# A minibinder against a DUF4387 domain-containing protein

The surface we are looking at is a set of strands and neighbouring loops on a DUF4387 domain-containing protein from Bacillaceae. Aromatic and aliphatic side chains lie here among charged ones, and an 86-residue minibinder covers them, mainly with helices 1 and 4. None of these binders has been made or tested; all structures and outcomes are computed.

The target: MKTLKDYAYMLRSKNAGPFNLTFDIIFHNQESYLKVVNSYIISQDKIAELYGCDPEQVQIYEYEKVSSIKISIPRRYPSGDIHDTDVFGAQQHVPLMNLEI

The starting binder: QQEEEEEEMSIRDLFEMLAMIIEPANGEFDFSNFDIESFMSSSYEDKISQLDTLIAALAAYGSEDAAIAIRFLKALREKVEEKANQ

The two are predicted to dock like this:
């Protein structure tokens, strides 16, 4: 059994302006990239489930030339319980890393 | 209109990811003269020449770091060529 982190050479998260959080996934090679893409595990619905956002606001970009995927989701606004949505802190990519392929 | 084809910072993002890839491999290759601000402001011919020089130098290595760096350098080269053909 393999997870996304087994296929990824690098996986990181970063803020993209004031309203978005992005994840960059660089795969080891084209074979790893295509394996993950063709599994259809990385989808708007799955990402929305993992991160608690609207699936229609999930943007997934597949850059085959660099065997990489970029995912953009909206940042959550604090609604009075920031700690519940930020419990991962600087490790927001961990749920994505552990996706079974 | 907001949807750029690959994000507003795709070339810079590619460059920054490349820099992160090559930093652990400092002893394999010399990127001391590869600077994003200088690269972005250079001529088309200088951009292509610099990228081709780096790709050729990395091709002598068999490491995963070198292979992935070449992947990003080739993507940058393709974007530079696309702009020049407009």
């Amino acid at each position: 059994m393999k997870t996304l982190k087994d296929y990824a050479y690098m996986l990181r998260s970063k803020n993209a302006g004031p309203f978005n959080l992005t994840f960059d996934i660089i795969f080891h090679n084209q074979e790893s990239y295509l394996k993950v893409v063709n599994s259809y595990i990385i989808s708007q619905d799955k990402i929305a489930e993992l991160y608690g956002c609207d699936p229609e606001q999930v943007q997934i970009y597949e850059y085959e030339k660099v065997s990489s995927i970029k995912i953009s989701i909206p940042r959550r606004y604090p609604s009075g319980d920031i700690h519940d949505t930020d419990v991962f802190g600087a490790q927001q990519h961990v749920p994505l890393m552990n996706l079974e392929i | 209109q907001q949807e750029e084809e690959e994000e507003e910072m795709s070339i810079r993002d590619l460059f920054e990811m490349l820099a992160m890839i090559i930093e652990p491999a400092n002893g394999e290759f010399d990127f001391s003269n590869f600077d994003i601000e200088s690269f972005m402001s250079s001529s088309y011919e200088d951009k292509i020449s610099q990228l081709d020089t780096l790709i050729a130098a990395l091709a002598a290595y068999g490491s995963e770091d070198a292979a992935i760096a070449i992947r990003f350098l080739k993507a940058l080269r393709e974007k530079v060529e696309e702009k020049a053909n407009q």

Each round mutates the best binder so far, which we call the reference.

## Helices 1 and 4 over the strands

In round 1, incorporating E7Q and P24R is predicted to boost affinity. Neither position had a lasting contact. Now Q7, in the binder's N-terminal loop, brushes target E62 and Y63, while R24, in helix 1, lies against target Y9 and M10 and hydrogen-bonds to Y9, backbone included. Binder E23 also gains a salt bridge to target R12. Arginine's reach may help, though we cannot separate the mutations. Both enter the reference.

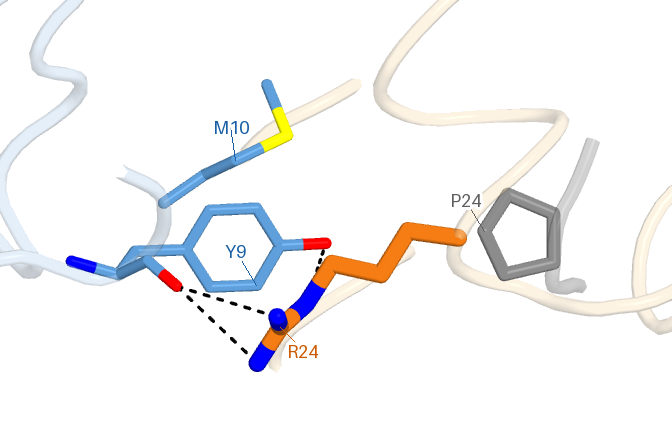
P24R beside target Y9 and M10, with the old side chain gray, the new one orange and target residues blue. In every panel, a dashed line is a polar contact in that particular model; the text follows the consensus of the predictions, so the two can differ.

Round 2 brings R71Y and E78S, both in helix 4, and predicted binding decreases. R71 hydrogen-bonded to the backbone of target F27, H28 and V66; tyrosine merely grazes V66. Serine gives up the salt bridge to target K65. Either loss could contribute, and the reference stands.

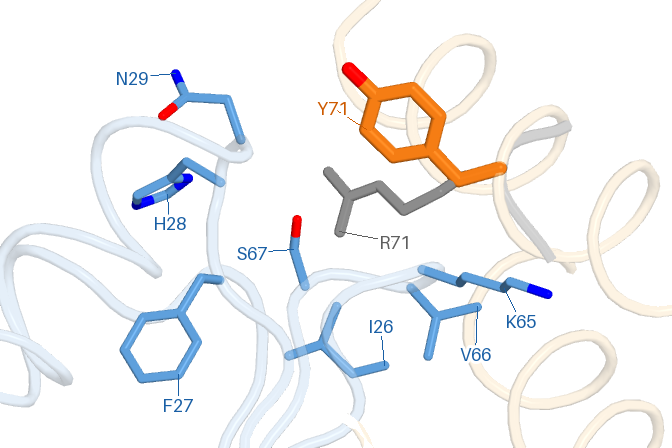
R71Y near target F27, H28 and V66.

Once we consider L14K with I21K, in round 3, binding is expected to fall sharply. On helix 1, position 14 loses its light touch on target V66. K21 still meets target Y9 and I26, even adding M10, but the binder's E23 salt bridge disappears. Placing charges by hydrophobic surface probably costs more than the extra contact returns.

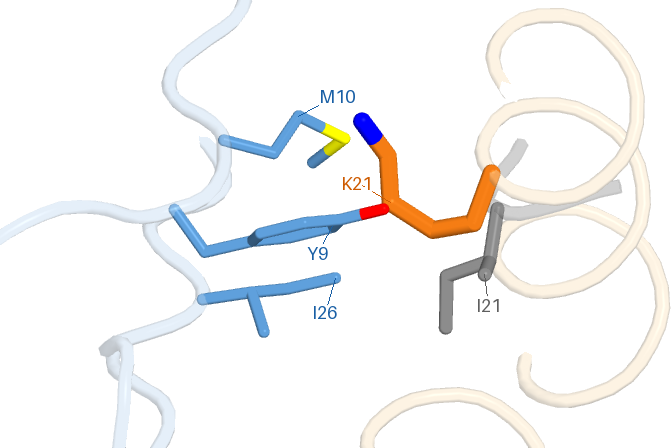
I21K among target Y9, M10 and I26.

In round 4, I21T and E64A likely make a looser binder. The smaller, polar threonine keeps target Y9 but loses I26. In helix 4, alanine gives up E64's contact with target Y9 and its hydrogen bond to H28. Both side chains seem to fall short.

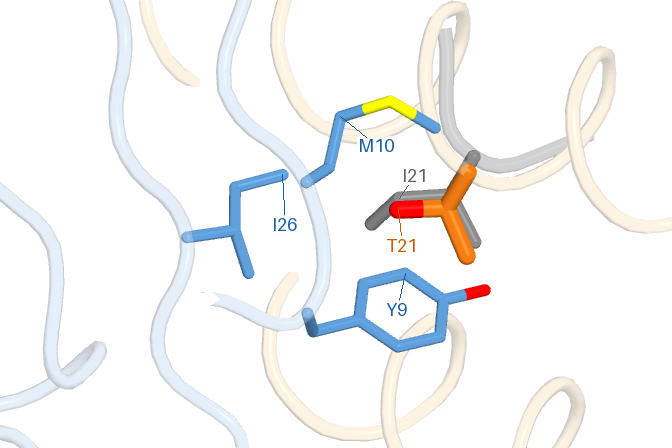
I21T with target Y9, M10 and I26.

Introduce E5Y and F72L, in round 5, and we get a predicted decline. Y5, in the loop, picks up just a glancing contact with target E62. On helix 4, F72 spanned target I26 and V66, whereas leucine reaches only V66. The ring may be needed to bridge this hydrophobic patch.

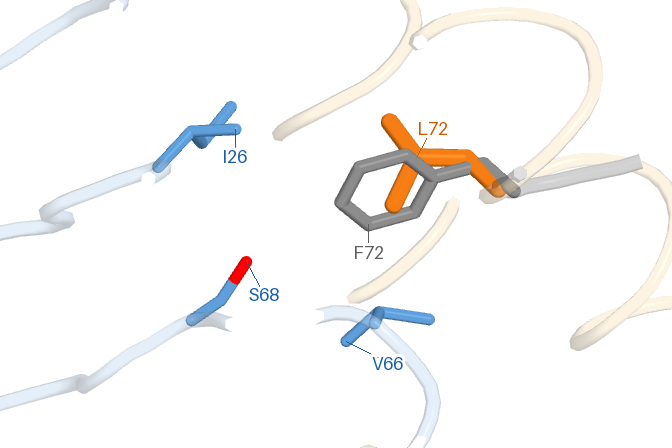
F72L near target I26 and V66.

## The polar edges

Next to the reference, round 6's E23W and R24V variant is predicted to bind about equally well. Tryptophan drops the salt bridge to target R12, and valine loses arginine's hydrogen bonds, only skimming target Y9. The contacts don't explain this tolerance, so we should be careful about crediting R24 for round 1. The reference is unchanged.

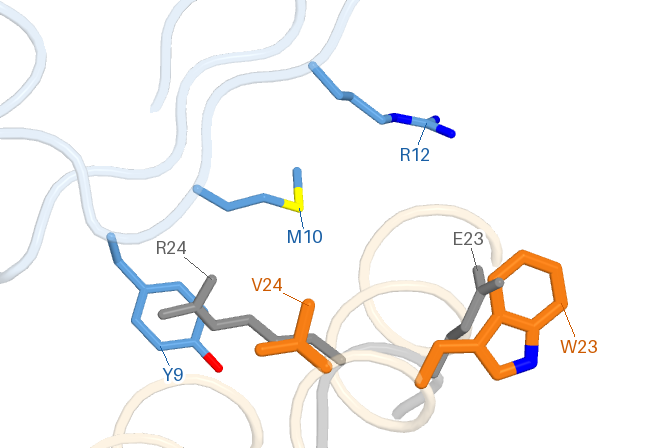
R24V and E23W with target Y9, M10 and R12.

Incorporating Q1M and E78Q, in round 7, should leave predicted affinity about the same. The binder's first residue stays clear of the target either way. Q78 still rests against target K65 without a salt bridge, suggesting that this charge is dispensable.

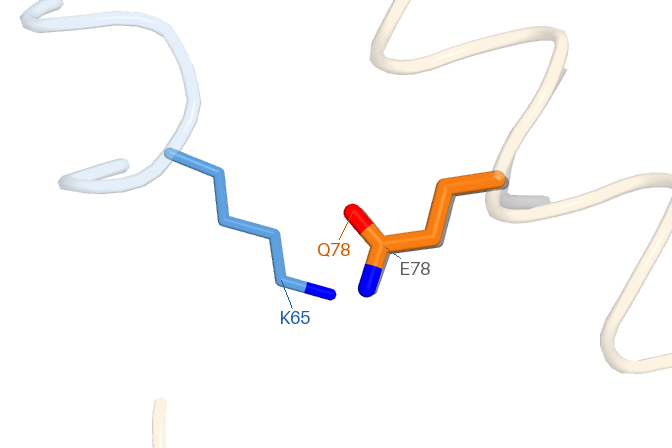
E78Q beside target K65.

## The binder's loops and the middle of helix 1

For S10P, in round 8, the computed change is an increase in binding. Serine had no stable contact; proline settles against target Y63, and binder Q7 now does too. Proline suits an aromatic neighbour, and its rigidity may steady the loop. S10P joins the reference.

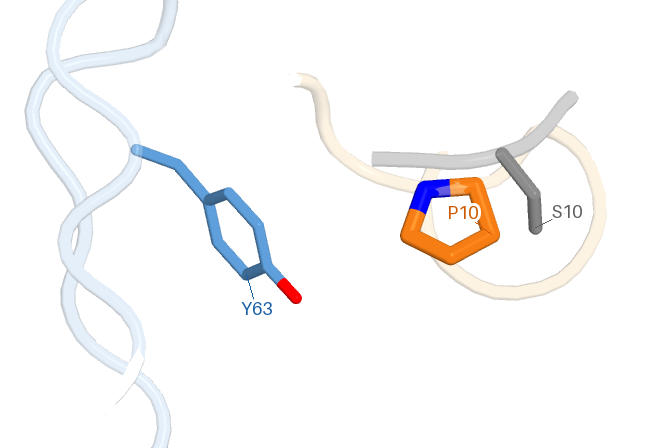
S10P beside target Y63.

With Q7G and M17L, in round 9, binding is expected to stay level. Glycine trades glutamine's contacts with target Y61 and Y63 for a faint one with Y63. In helix 1, leucine covers target D24 and I26 as methionine did. We keep neither mutation.

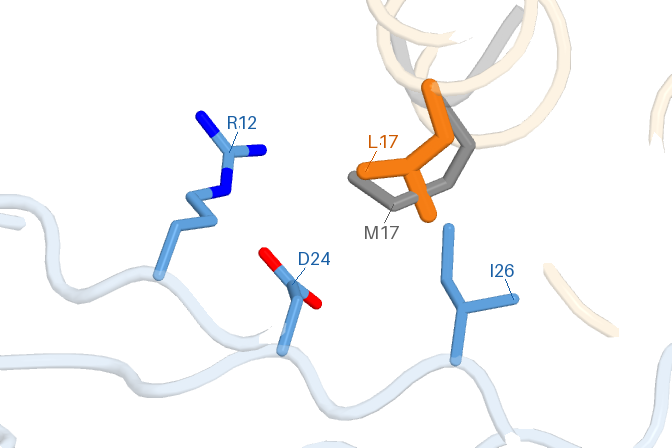
M17L near target R12, D24 and I26.

Round 10's G62D likely makes the binder neither tighter nor looser. This loop position has no regular contact as glycine or aspartate, although binder I21 regains contact with target Y9.

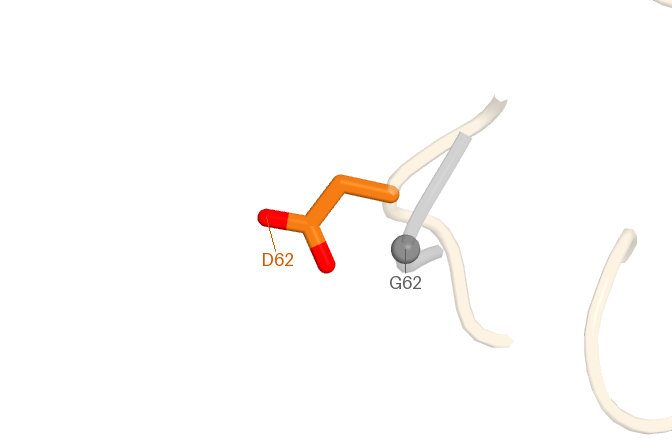
G62D, with no target residue near enough to be drawn.

Introduce M17L alone, in round 11, and we get no real shift in predicted binding. Leucine retains target D24 and I26, so a similarly sized hydrophobic side chain appears sufficient. Binder P10 slips off target Y63 without evident cost, so that contact may not be proline's whole contribution.

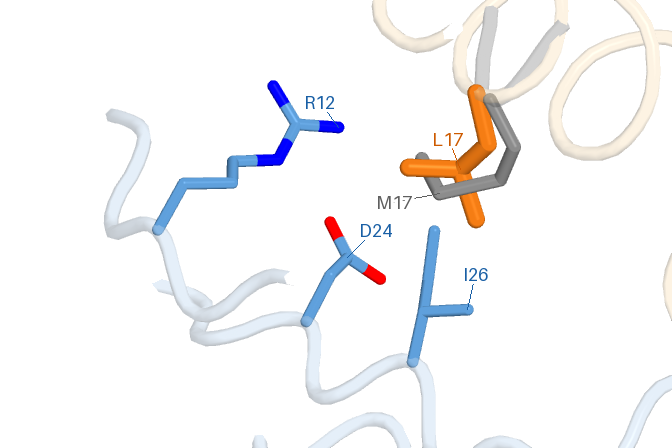
M17L with target R12, D24 and I26.

## Around target H28, K14 and I26

Compared with the reference, round 12's E64Q and R71M variant is modelled to bind about as well. Q64 preserves the contact with target Y9 and the hydrogen bond to H28. M71 loses the backbone hydrogen bonds but stays against target V66 and S67, while binder E6 gains a salt bridge to target K65. Perhaps a flexible chain fits here better than round 2's tyrosine, though the accompanying changes blur that comparison.

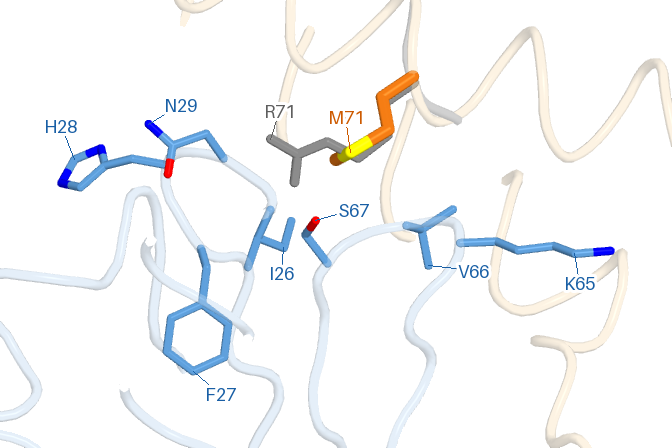
R71M near target F27, H28, V66 and S67.

In round 13, incorporating P10A and E16W is predicted to reduce affinity. Alanine loses target Y63, as does binder Q7. On helix 1, tryptophan replaces a salt bridge to target K14 with a marginal contact. A looser loop, the missing charge pair or both could be responsible.

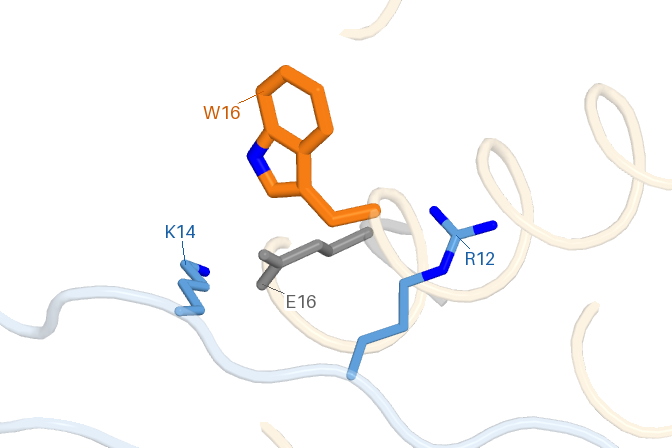
E16W near target R12 and K14.

Round 14 pairs L14A with I21F, and predicted binding drops steeply. Alanine no longer reaches target V66, and phenylalanine loses target I26 despite its size. Binder P10, M17 and R24 also shed contacts. A cavity at 14 or crowding at 21 may be unseating the helix.

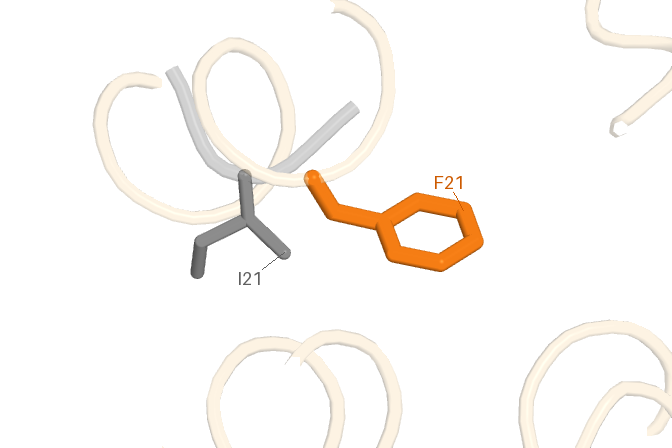
I21F, with no target residue close enough to be shown.

## From target Y63 across to Y9

Taking Q7G alone, in round 15, we expect binding to remain level. Glutamine lay against target Y61 and Y63; glycine only brushes E62 and Y63. This side chain apparently adds little to the present reference.

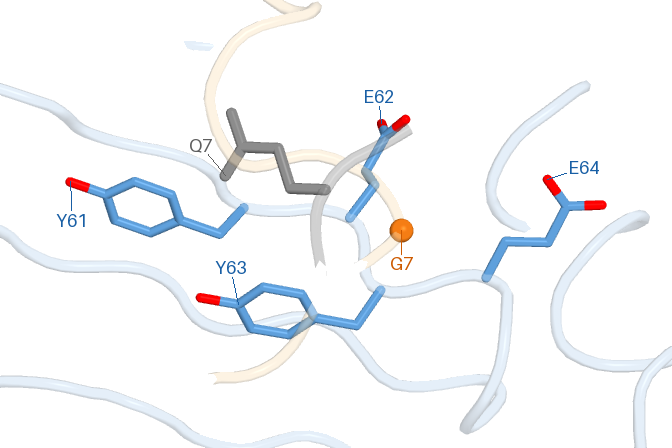
Q7G near target Y61, E62 and Y63.

In round 16, I11M with M17L likely binds about as tightly as the reference. Position 11, in helix 1, has no persistent target contact with either side chain, and leucine again keeps target D24 and I26.

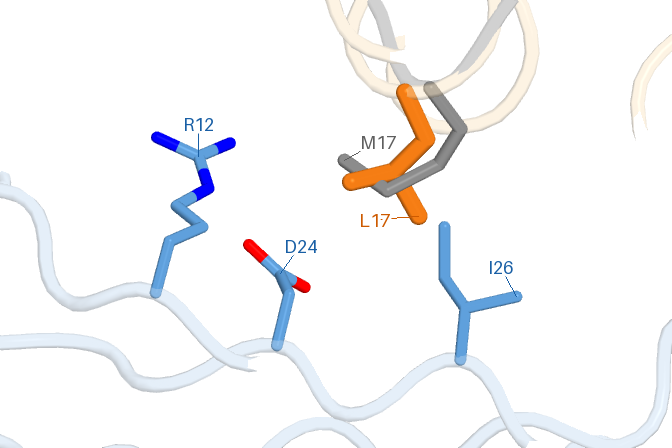
M17L alongside target R12, D24 and I26.

Introduce M9Q and I68S, in round 17, and we get a large predicted decline. M9, in the loop, lay against target Y63 and V66; glutamine scarcely meets Y63. On helix 4, serine keeps little of isoleucine's contact with target Y9. Binder Q7, P10 and D65 lose contacts too, and D13's new ones with target Y63 and K70 do not make up for it. Both mutations turn hydrophobic side chains polar, which plausibly loosens the interface at both ends.

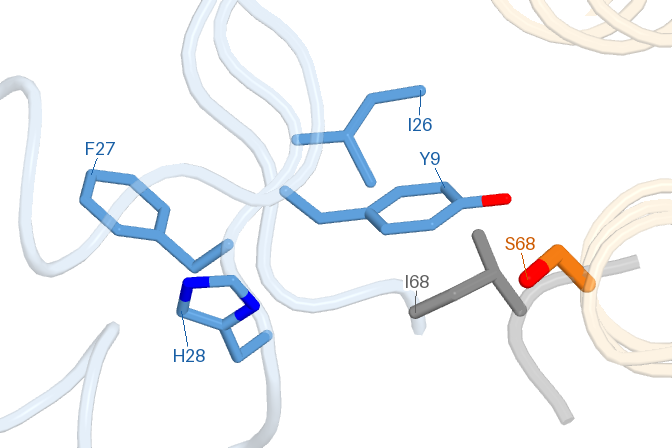
I68S near target Y9, I26, F27 and H28.

## What this surface wants

The best design is round 8's, carrying E7Q, S10P and P24R, with a confidently modelled interface and far better predicted binding than the start.

Its sequence: QQEEEEQEMPIRDLFEMLAMIIERANGEFDFSNFDIESFMSSSYEDKISQLDTLIAALAAYGSEDAAIAIRFLKALREKVEEKANQ

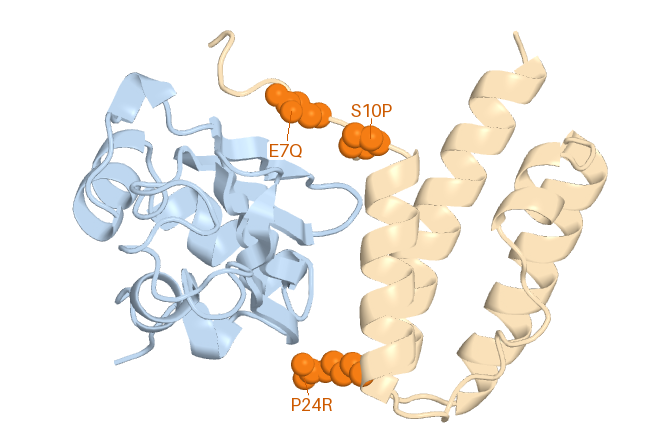
The final complex, target pale blue and binder pale orange, with side chains that differ from the start as orange spheres.

The predictions favor hydrophobic cover for target Y9, I26, Y63 and V66. On the binder, that means methionine at 9, methionine or leucine at 17, isoleucine at 21 and 68, and phenylalanine at 72, with leucine retained at 14. Proline at 10, beside target Y63, is the one gain isolated by a single mutation; the case for most other positions rests on paired changes.

Around that centre, the predictions favor keeping binder E16 opposite target K14, glutamate or glutamine at 64 and 78, and a long, flexible arginine or methionine at 71. Binder positions 7, 23, 24 and 62 look more forgiving. They argue against putting charged or polar residues in the hydrophobic centre, shortening its side chains, or placing bulky rings at 16, 21 or 71.